# Shaping a minibinder against cysteine dioxygenase

Our target was a Streptomyces cysteine dioxygenase, an iron enzyme that oxidizes cysteine. The site we will look at consisted of exposed loops and neighboring strands rich in aromatic side chains.

Here is the target: MNSNSDLQIAGDILEVQHLLRPARQHPSTVAEFVGLARSIAADRPQWAPLVQYDATTRWYHRLLTGPGYEVWLLSWVPGQSSGLHDHGLSSGVLTVLEGELTERTERGMRSLDSGAQRVFAPGYVHEVVNDSLEPAVSLHIYYPGLTEMPMHAAQCASETADAVRA

And here is the starting minibinder, 86 residues long: QKLTEDEVREVLRRIAREHAEDIKDPRFALAVVRTGVALSEEPGALYELAKEVFTPEQMRYFLAALKEFNRENPELTINGPGAGLG

In silico complex, binder last:
């Protein structure tokens, strides 16, 4: 049943479908952010046309922001690496959209094929690299977002994301 | 003096035609990558220019060299404006 406006009358009955919609909600849990990442990954028109590849410096693009989170799109030509880093006070969800990536930690390495997801708690230290011979694309959700924290806390999280990997 | 995107494209075309067998040598392919990065006004564009110019076979050798170049120069991939992402 189509909804045109609040209390519009169409034919013999009131169109009230929009009044029965649940209140809009935003993701706030790990499970919800994992679900958001999967939803974006499945919606290729939302991200695939934006992807660019840079031979030397990793390409990145902030895809969207929401309450308490940010979503980033990254590409990786062969050999590109994040370096060893963490995300400060933010948690992260990494989803491989195309190609494959390798996650390295003190304990070893983990291959991340297309569709793979990883969730990172605050302070988790790792390195991500494209150790394959094909380009890769990944989606990263950070919560709290890197730029949405209070100035002092956001500066620390942003410095962790931007400066610490130097 | 840096080369424009059009000049880099032309250099890569000459390599693809006149050095088709040489590109299969990892040392030569790495020299092509190093030269392209060093001389380009926009080194990042080298990937798409190579993809446009090289045959699929030549591109495989180029990609292997690109991988080695980026492994040798991690600061280019780590210390950019996107530092901390990953």
């Amino acid at each position: 049943m189509n909804s045109n406006s609040d209390l519009q009358i169409a034919g013999d009955i009131l169109e009230v479908q929009h009044l029965l919609r649940p209140a809009r909600q935003h993701p706030s849990t790990v499970a919800e952010f994992v679900g958001l990442a999967r939803s974006i990954a499945a919606d290729r028109p939302q991200w695939a046309p934006l992807v660019q590849y840079d031979a030397t410096t990793r390409w990145y693009h902030r895809l969207l922001t929401g309450p308490g989170y940010e979503v980033w799109l990254l590409s990786w030509v062969p050999g590109q690496s994040s370096g060893l880093h963490d995300h400060g006070l933010s948690s992260g969800v990494l989803t491989v959209l195309e190609g494959e990536l390798t996650e390295r930690t003190e304990r070893g390495m983990r291959s991340l094929d297309s569709g793979a997801q990883r969730v990172f708690a605050p302070g988790y230290v790792h390195e991500v690299v494209n150790d394959s011979l094909e380009p890769a694309v990944s989606l990263h959700i950070y919560y709290p977002g890197l730029t949405e924290m209070p100035m002092h806390a956001a500066q620390c999280a942003s410095e962790t994301a931007d400066a610490v990997r130097a | 003096q840096k080369l424009t995107e059009d000049e880099v494209r032309e250099v890569l075309r000459r390599i693809a035609r006149e050095h088709a067998e040489d590109i299969k040598d990892p040392r030569f392919a790495l020299a092509v990558v190093r030269t392209g990065v060093a001389l380009s006004e926009e080194p990042g564009a080298l990937y798409e220019l190579a993809k446009e110019v090289f045959t699929p076979e030549q591109m495989r050798y180029f990609l292997a060299a690109l991988k080695e170049f980026n492994r040798e120069n991690p600061e280019l991939t780590i210390n950019g404006p996107g530092a901390g992402l990953g």

Every structure and binding effect here was computed rather than measured, so any of them may be mistaken.

At the start, the binder lay against the target's loops mainly through its third, fourth and fifth helices, while its tail reached toward target Tyr60 and Tyr142. A script chose the substitutions, building each mutant on the best design so far, which I'll call the incumbent.

## Mutant 1

For Glu48Leu with Leu63Pro, the computed result was much weaker binding than the starting design's. Binder position 48 only grazed target Tyr53, before and after. Leu63, in the fourth helix, had rested against target Pro78, which proline scarcely reached. Proline also lacks the amide hydrogen a helix needs, making it the likelier culprit.

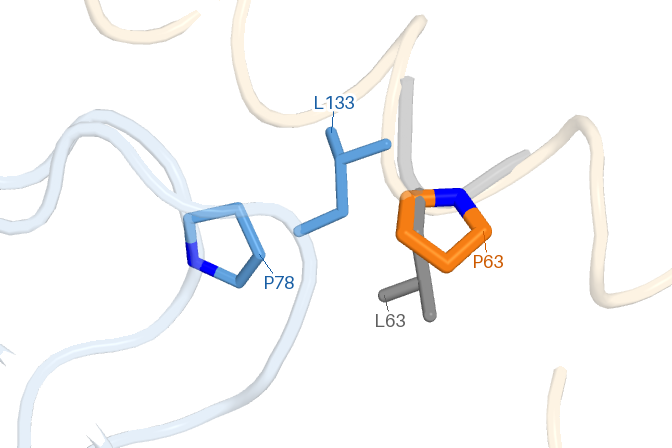
Leu63Pro is shown near target Pro78 and Leu133, with the old side chain gray, the new one orange and target residues blue. Throughout, dashed lines are the polar contacts of just the one model drawn; the description keeps to bonds found in a majority of the models.

## Mutant 2

The modeled complex suggested that Leu66Ile, Lys67Arg, Ile78Leu and Asn79Thr loosened binding relative to the incumbent. In the binder's fourth helix, Ile66 gave up packing against target Ala55 and Val77, and Arg67 lost the salt bridge to target Asp131. In the fifth, Leu78 let go of target Gly83, while Thr79 added only glancing contact. These losses may have accumulated.

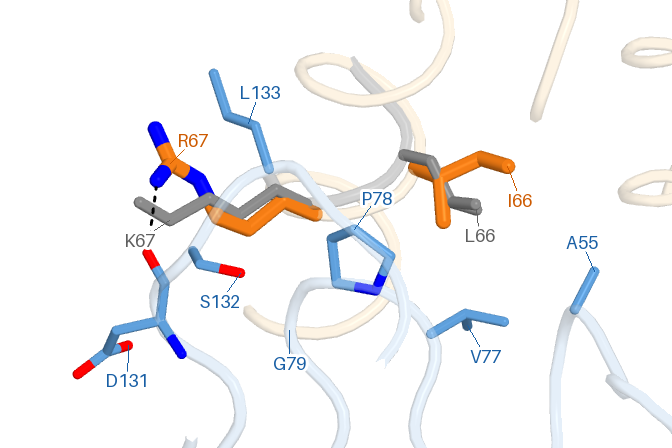
Lys67Arg and Leu66Ile are shown with target Ala55, Val77 and Asp131.

## Mutant 3

Carrying Gly44Gln, Tyr47Lys, Gly84Trp and Gly86Ile, the predicted complex appeared far less stable than the incumbent. No reliable pose emerged, so we can reason only from the old contacts. Binder Tyr47, in the third helix, had nestled among target Tyr53, Ala55, Val77 and Pro135, a largely nonpolar patch that would probably suit lysine poorly.

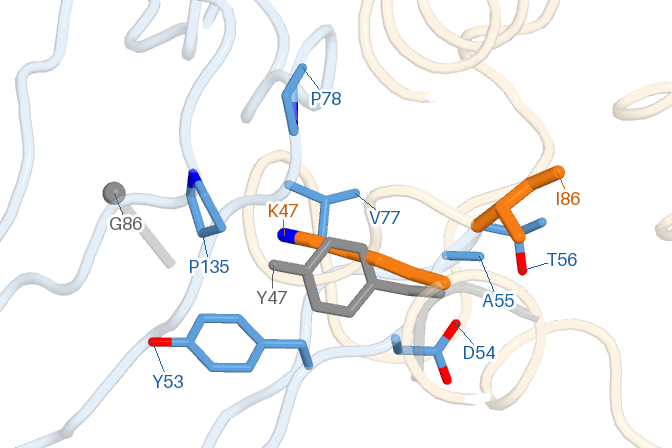
Gly86Ile and Tyr47Lys are laid onto the earlier pose, with target Tyr53, Val77 and Pro135.

## Mutant 4

Here's the takeaway for Leu66Tyr, Lys67Pro, Ile78Asp and Gly86Gln: predicted binding deteriorated sharply. The binder could not be placed with confidence. Proline at its position 67 removed the charge that had paired with target Asp131 and may have distorted the fourth helix, though the other substitutions could share the blame.

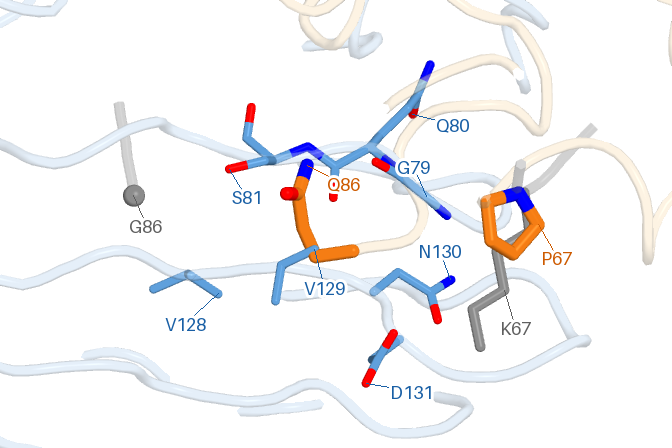
Gly86Gln and Lys67Pro are laid onto the earlier pose, with target Gly79 and Asp131.

## Mutant 5

Owing to Glu48Gln and Gly86Asn, the modeled complex strengthened, and this mutant became the incumbent. Binder Gln48 had no lasting target contact. At the tail's tip, Asn86 leaned on target Glu148, replacing glycine's backbone hydrogen bonds to target His126 and Tyr142.

The pose also shifted. The backbones of binder Ile78 and Asn79 now bonded to target Arg58, while binder Pro81 lost its bond to target Tyr60. That rearrangement may explain the gain, but we cannot credit either substitution alone.

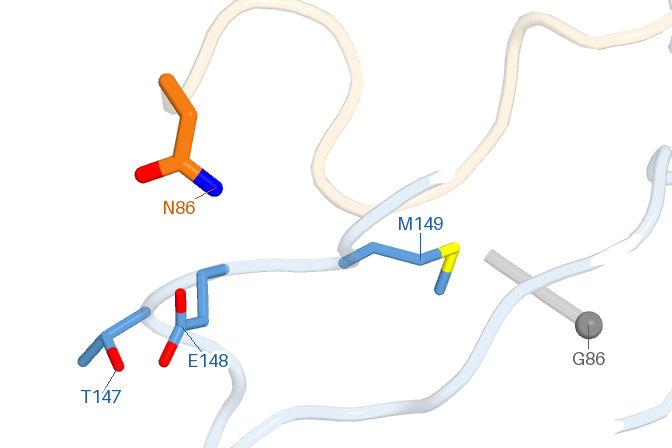
Gly86Asn is shown near target Thr147, Glu148 and Met149, with the earlier binder laid onto the mutant's pose.

## Mutant 6

Computed for Tyr47Arg with Leu63Pro was far weaker binding than the new incumbent's, with no trustworthy pose. Once again, a charged side chain replaced the binder ring that had covered target Val77 and Pro135, and proline entered the fourth helix. Either could plausibly have unsettled the interface.

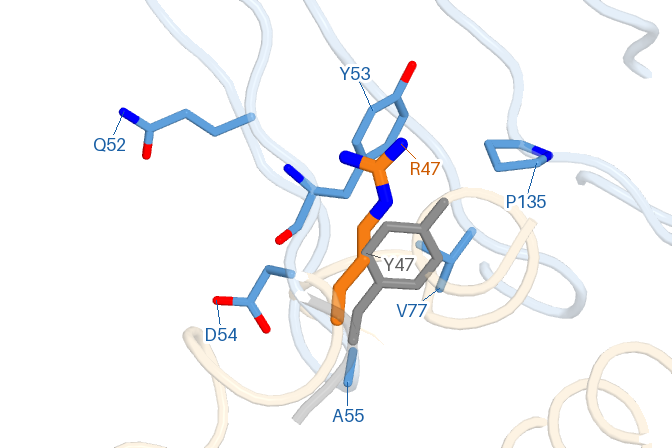
Tyr47Arg is laid onto the earlier pose, beside target Tyr53, Val77 and Pro135.

## Mutant 7

Modeling suggested that Asn70Glu and Leu76Val greatly loosened binding, leaving the pose uncertain. Binder Asn70 had hydrogen-bonded to the backbone of target Ala55 and Pro78. Asparagine can donate hydrogen bonds and charged glutamate cannot, which offers a likely explanation. Binder Leu76 had held target Thr57 through its backbone, something valine could in principle still do.

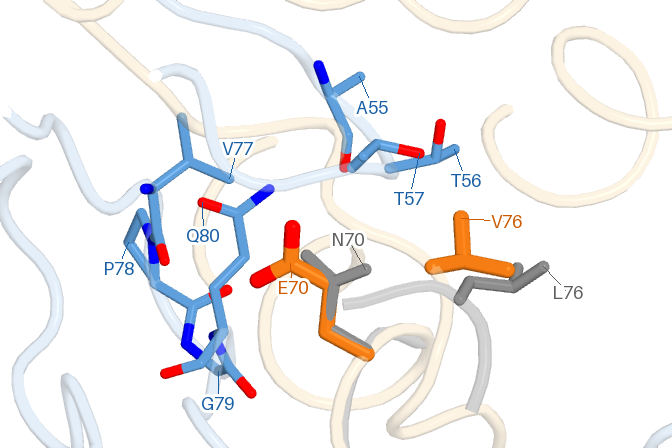
Asn70Glu and Leu76Val are laid onto the earlier pose, near target Ala55, Thr57 and Pro78.

## Mutant 8

With Gly44His and Lys67Trp, the computed complex appeared much less stable than the incumbent and had no dependable arrangement. Binder Gly44, in the third helix, had bonded backbone to backbone with target Ala55, a close approach that histidine might hinder. Tryptophan, meanwhile, could not reproduce lysine's salt bridge to target Asp131.

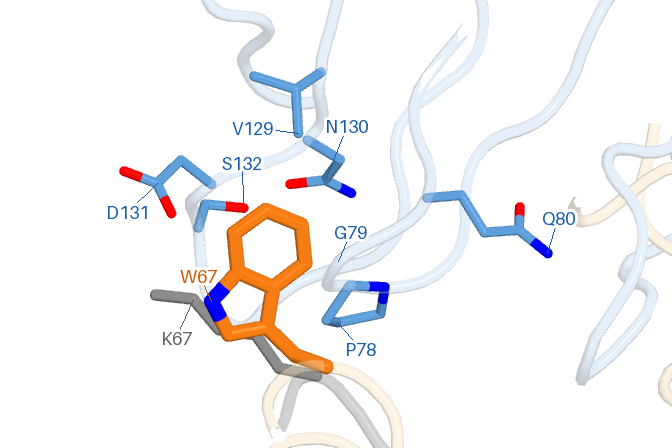
Lys67Trp is laid onto the earlier pose, near target Pro78, Gly79 and Asp131.

## Mutant 9

The takeaway for Gly44Tyr, Tyr47Ala, Ile78Tyr and Asn79Tyr was a steep fall in predicted binding. With the pose unresolved, I can only infer why. Alanine removed most of the packing surface at binder position 47, while bulky rings arrived where the binder's backbone had met target Ala55 and Arg58.

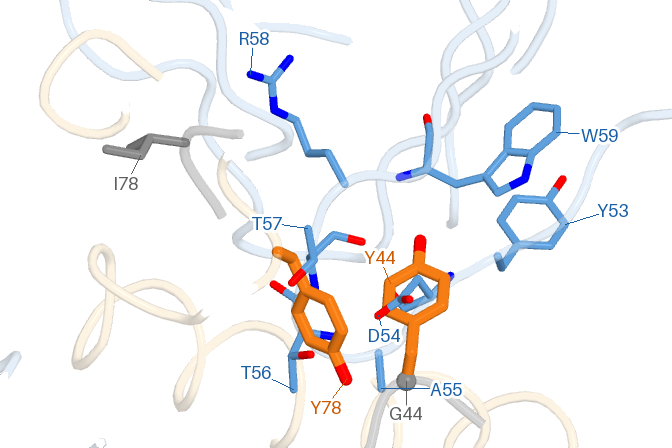
Ile78Tyr and Gly44Tyr are laid onto the earlier pose, with target Ala55 and Arg58.

## Mutant 10

Owing to Gly44Asp, Leu66Ile, Asn79Gln and Leu85Val, the modeled complex weakened severely, and no convincing pose remained. Aspartate at binder position 44 may have been repelled by target Asp54. Replacing the leucines may also have disturbed their packing, Leu66 against target Ala55 and Val77, and Leu85 against target Leu146 and Thr147.

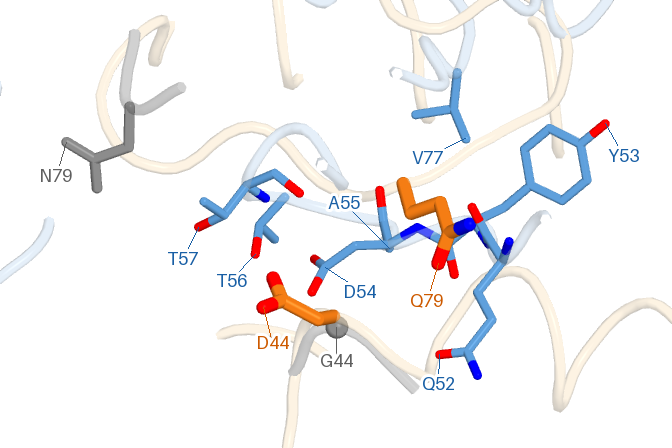
Gly44Asp and Asn79Gln are laid onto the earlier pose, with target Asp54, Ala55 and Thr57.

## Mutant 11

For Asn70Phe with Thr77Trp, the calculation gave much weaker binding and no secure placement. Both original binder side chains had hydrogen-bonded to the target's backbone, Asn70 at Ala55 and Pro78, and Thr77 at Ser81. Large aromatic groups probably could neither fit those spots nor replace the bonds.

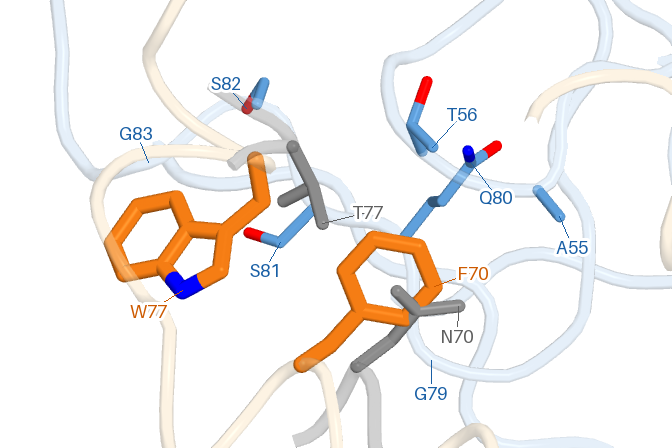
Asn70Phe and Thr77Trp are shown with target Ala55, Gln80 and Ser81.

## Mutant 12

The modeled complex suggested that Ile78Glu tightened binding, and the substitution was carried into a new incumbent. Isoleucine, in the binder's fifth helix, had touched target Ser82 and Met151 and bonded through its backbone to target Arg58. Glutamate instead settled against target Gly83. Its polar side chain may suit this serine-bearing loop, but the changes in contact don't clearly explain the gain.

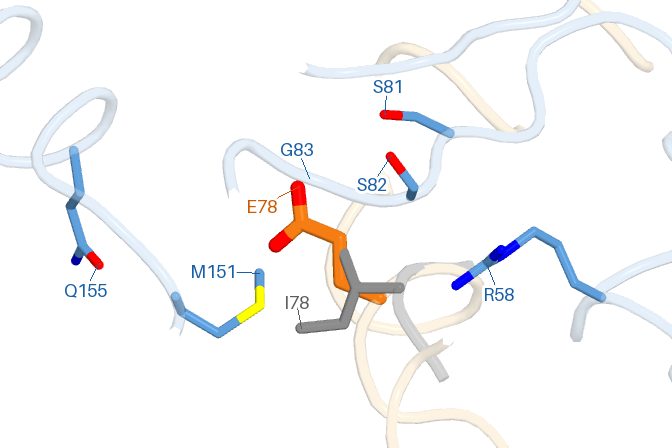
Ile78Glu is shown with target Arg58, Ser81, Ser82, Gly83 and Met151.

## Mutant 13

Carrying Leu63Asn, Lys67Tyr, Thr77Ser and Asn86Gly, the predicted complex appeared more stable than the incumbent, and this mutant took over. Binder Asn63 stayed against target Pro78 and added a hydrogen bond to the backbone of target Leu133. Binder Tyr67 kept lysine's packing partners and hydrogen-bonded to target Asp131, without the salt bridge.

Binder Ser77 preserved threonine's contacts, adding a backbone bond with target Thr56 and packing against target Arg58. The restored Gly86 regained its bonds to target His126 and Tyr142, and the binder's unchanged Arg71 now bonded to target Gly79 and Ser81. This richer polar network probably helped, though no substitution was tested alone.

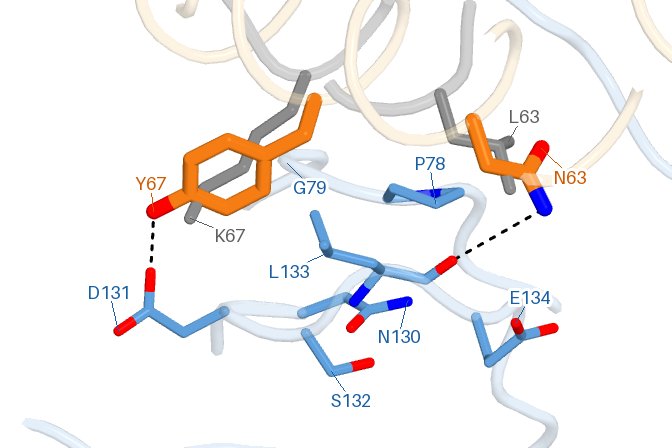
Lys67Tyr and Leu63Asn are shown with target Pro78, Asp131 and Leu133.

## Mutant 14

Here's the takeaway for Tyr67Arg: predicted binding held about steady, so the incumbent kept its tyrosine. Arginine covered the same target residues and bonded to the backbone of target Asp131. Binder Arg71 traded its contacts with target Gly79 and Ser81 for a salt bridge to that aspartate, perhaps an even exchange.

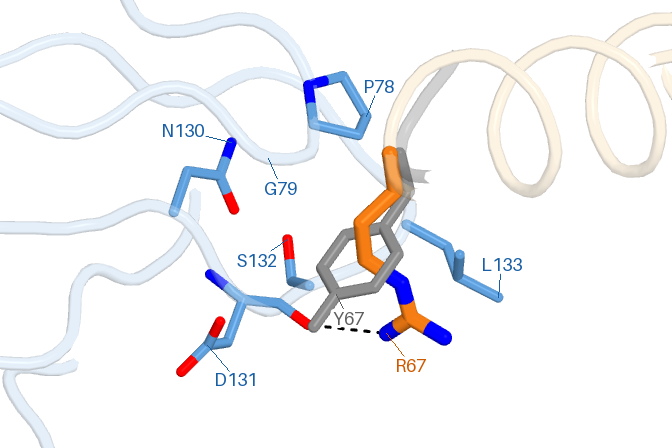
Tyr67Arg is shown with target Pro78, Gly79, Asp131 and Leu133.

## Mutant 15

With Gly44Tyr and Leu46Glu, the modeled complex weakened. Binder Tyr44 leaned on target Asp54 but lost glycine's backbone bond with target Ala55, and Glu46 lacked even leucine's faint contact there. The new packing apparently did not repay the lost bond, although the added charge may also have mattered.

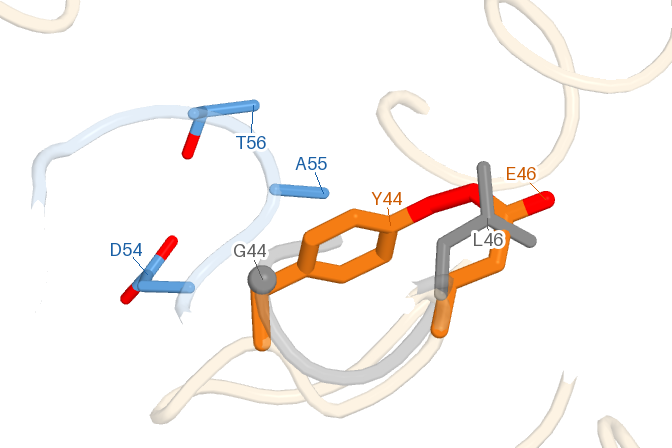
Gly44Tyr and Leu46Glu are shown with target Asp54, Ala55 and Thr56.

## Mutant 16

Computed for Gly44Tyr, Asn63Tyr, Ser77Asn and Gly84Leu was weaker binding than the incumbent's. Binder positions 44 and 70 lost their hydrogen bonds to target Ala55, position 63 to target Leu133, and position 77 to target Thr56 and Ser81. Extra packing by the tyrosines and a backbone bond from binder Leu84 to target His87 seemingly could not compensate.

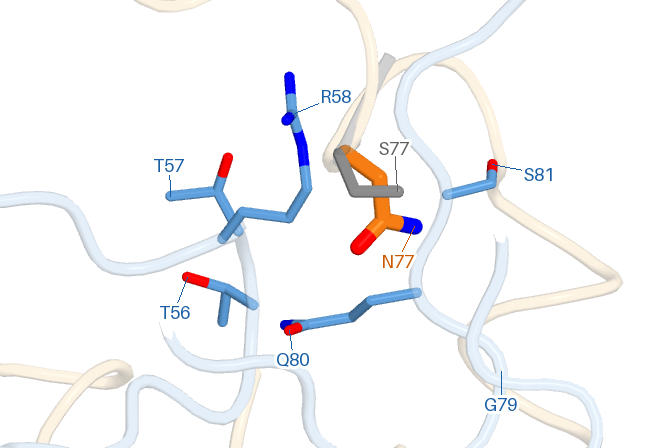
Ser77Asn is shown with target Thr56, Arg58, Gln80 and Ser81.

## Mutant 17

The modeled complex suggested that Pro81Lys and Gly86Leu left binding essentially unchanged, and the incumbent stayed. Binder Leu86 tucked against target Tyr60, Trp72, Leu74, Tyr142 and Leu146, but gave up glycine's hydrogen bonds. Binder Leu85 surrendered part of that same hydrophobic patch, and Lys81 merely brushed target Tyr60, where proline had packed. Gains and losses probably canceled.

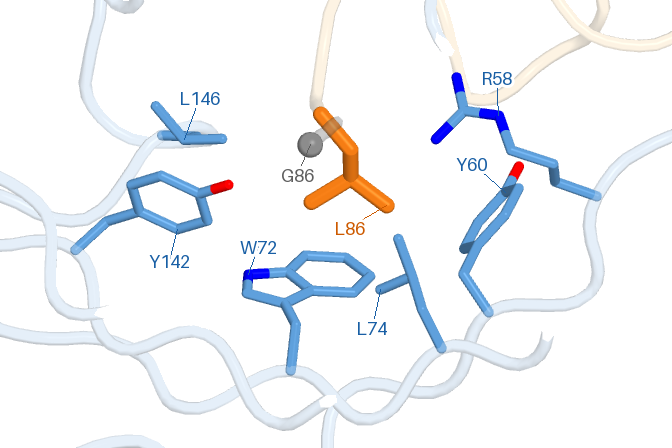
Gly86Leu is shown with target Tyr60, Trp72, Leu74 and Tyr142, the earlier binder laid onto the mutant's pose.

## What this target wants

The best design overall was mutant 13, predicted to bind far better than the start, with a confidently modeled interface. It carried Glu48Gln, Leu63Asn, Lys67Tyr, Thr77Ser and Ile78Glu, with position 86 back at glycine.

Here is its sequence: QKLTEDEVREVLRRIAREHAEDIKDPRFALAVVRTGVALSEEPGALYQLAKEVFTPEQMRYFNAALYEFNRENPELSENGPGAGLG

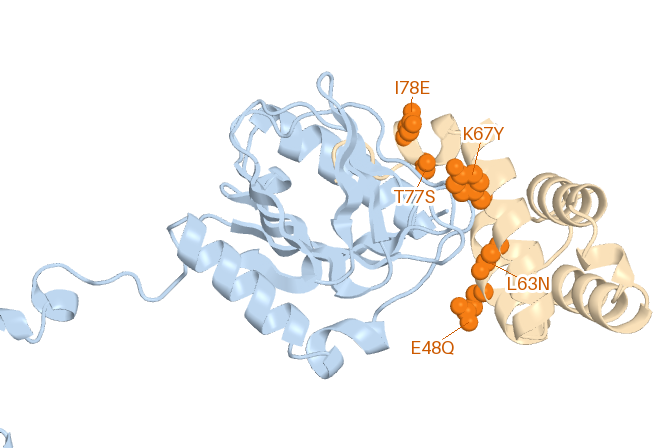
The whole final complex is shown with the target pale blue, the binder pale orange and side chains that differ from the start as orange spheres.

Above all, the predictions favored hydrogen bonds to the backbone of the target's loops, made by compact binder residues: glycine at 44, asparagine at 63 and 70, and serine at 77. Glutamate at 78 was the only improvement isolated to one substitution, and in the final model it bonded to target Ser81.

Around that network, they favored tyrosine at binder position 47 and leucine at 66 against target Val77, and tyrosine or arginine at 67, able both to pack and to bond with target Asp131. In the tail, they favored a leucine on the patch around target Trp72 and Tyr142, supplied by Leu85 with Gly86 beside it.

What should you avoid? The predictions went against mutants with proline in the fourth helix, a side chain at 44, a charged or tiny residue at 47, or larger replacements at 70 and 77. Those substitutions always came with others, so each warning remains an inference.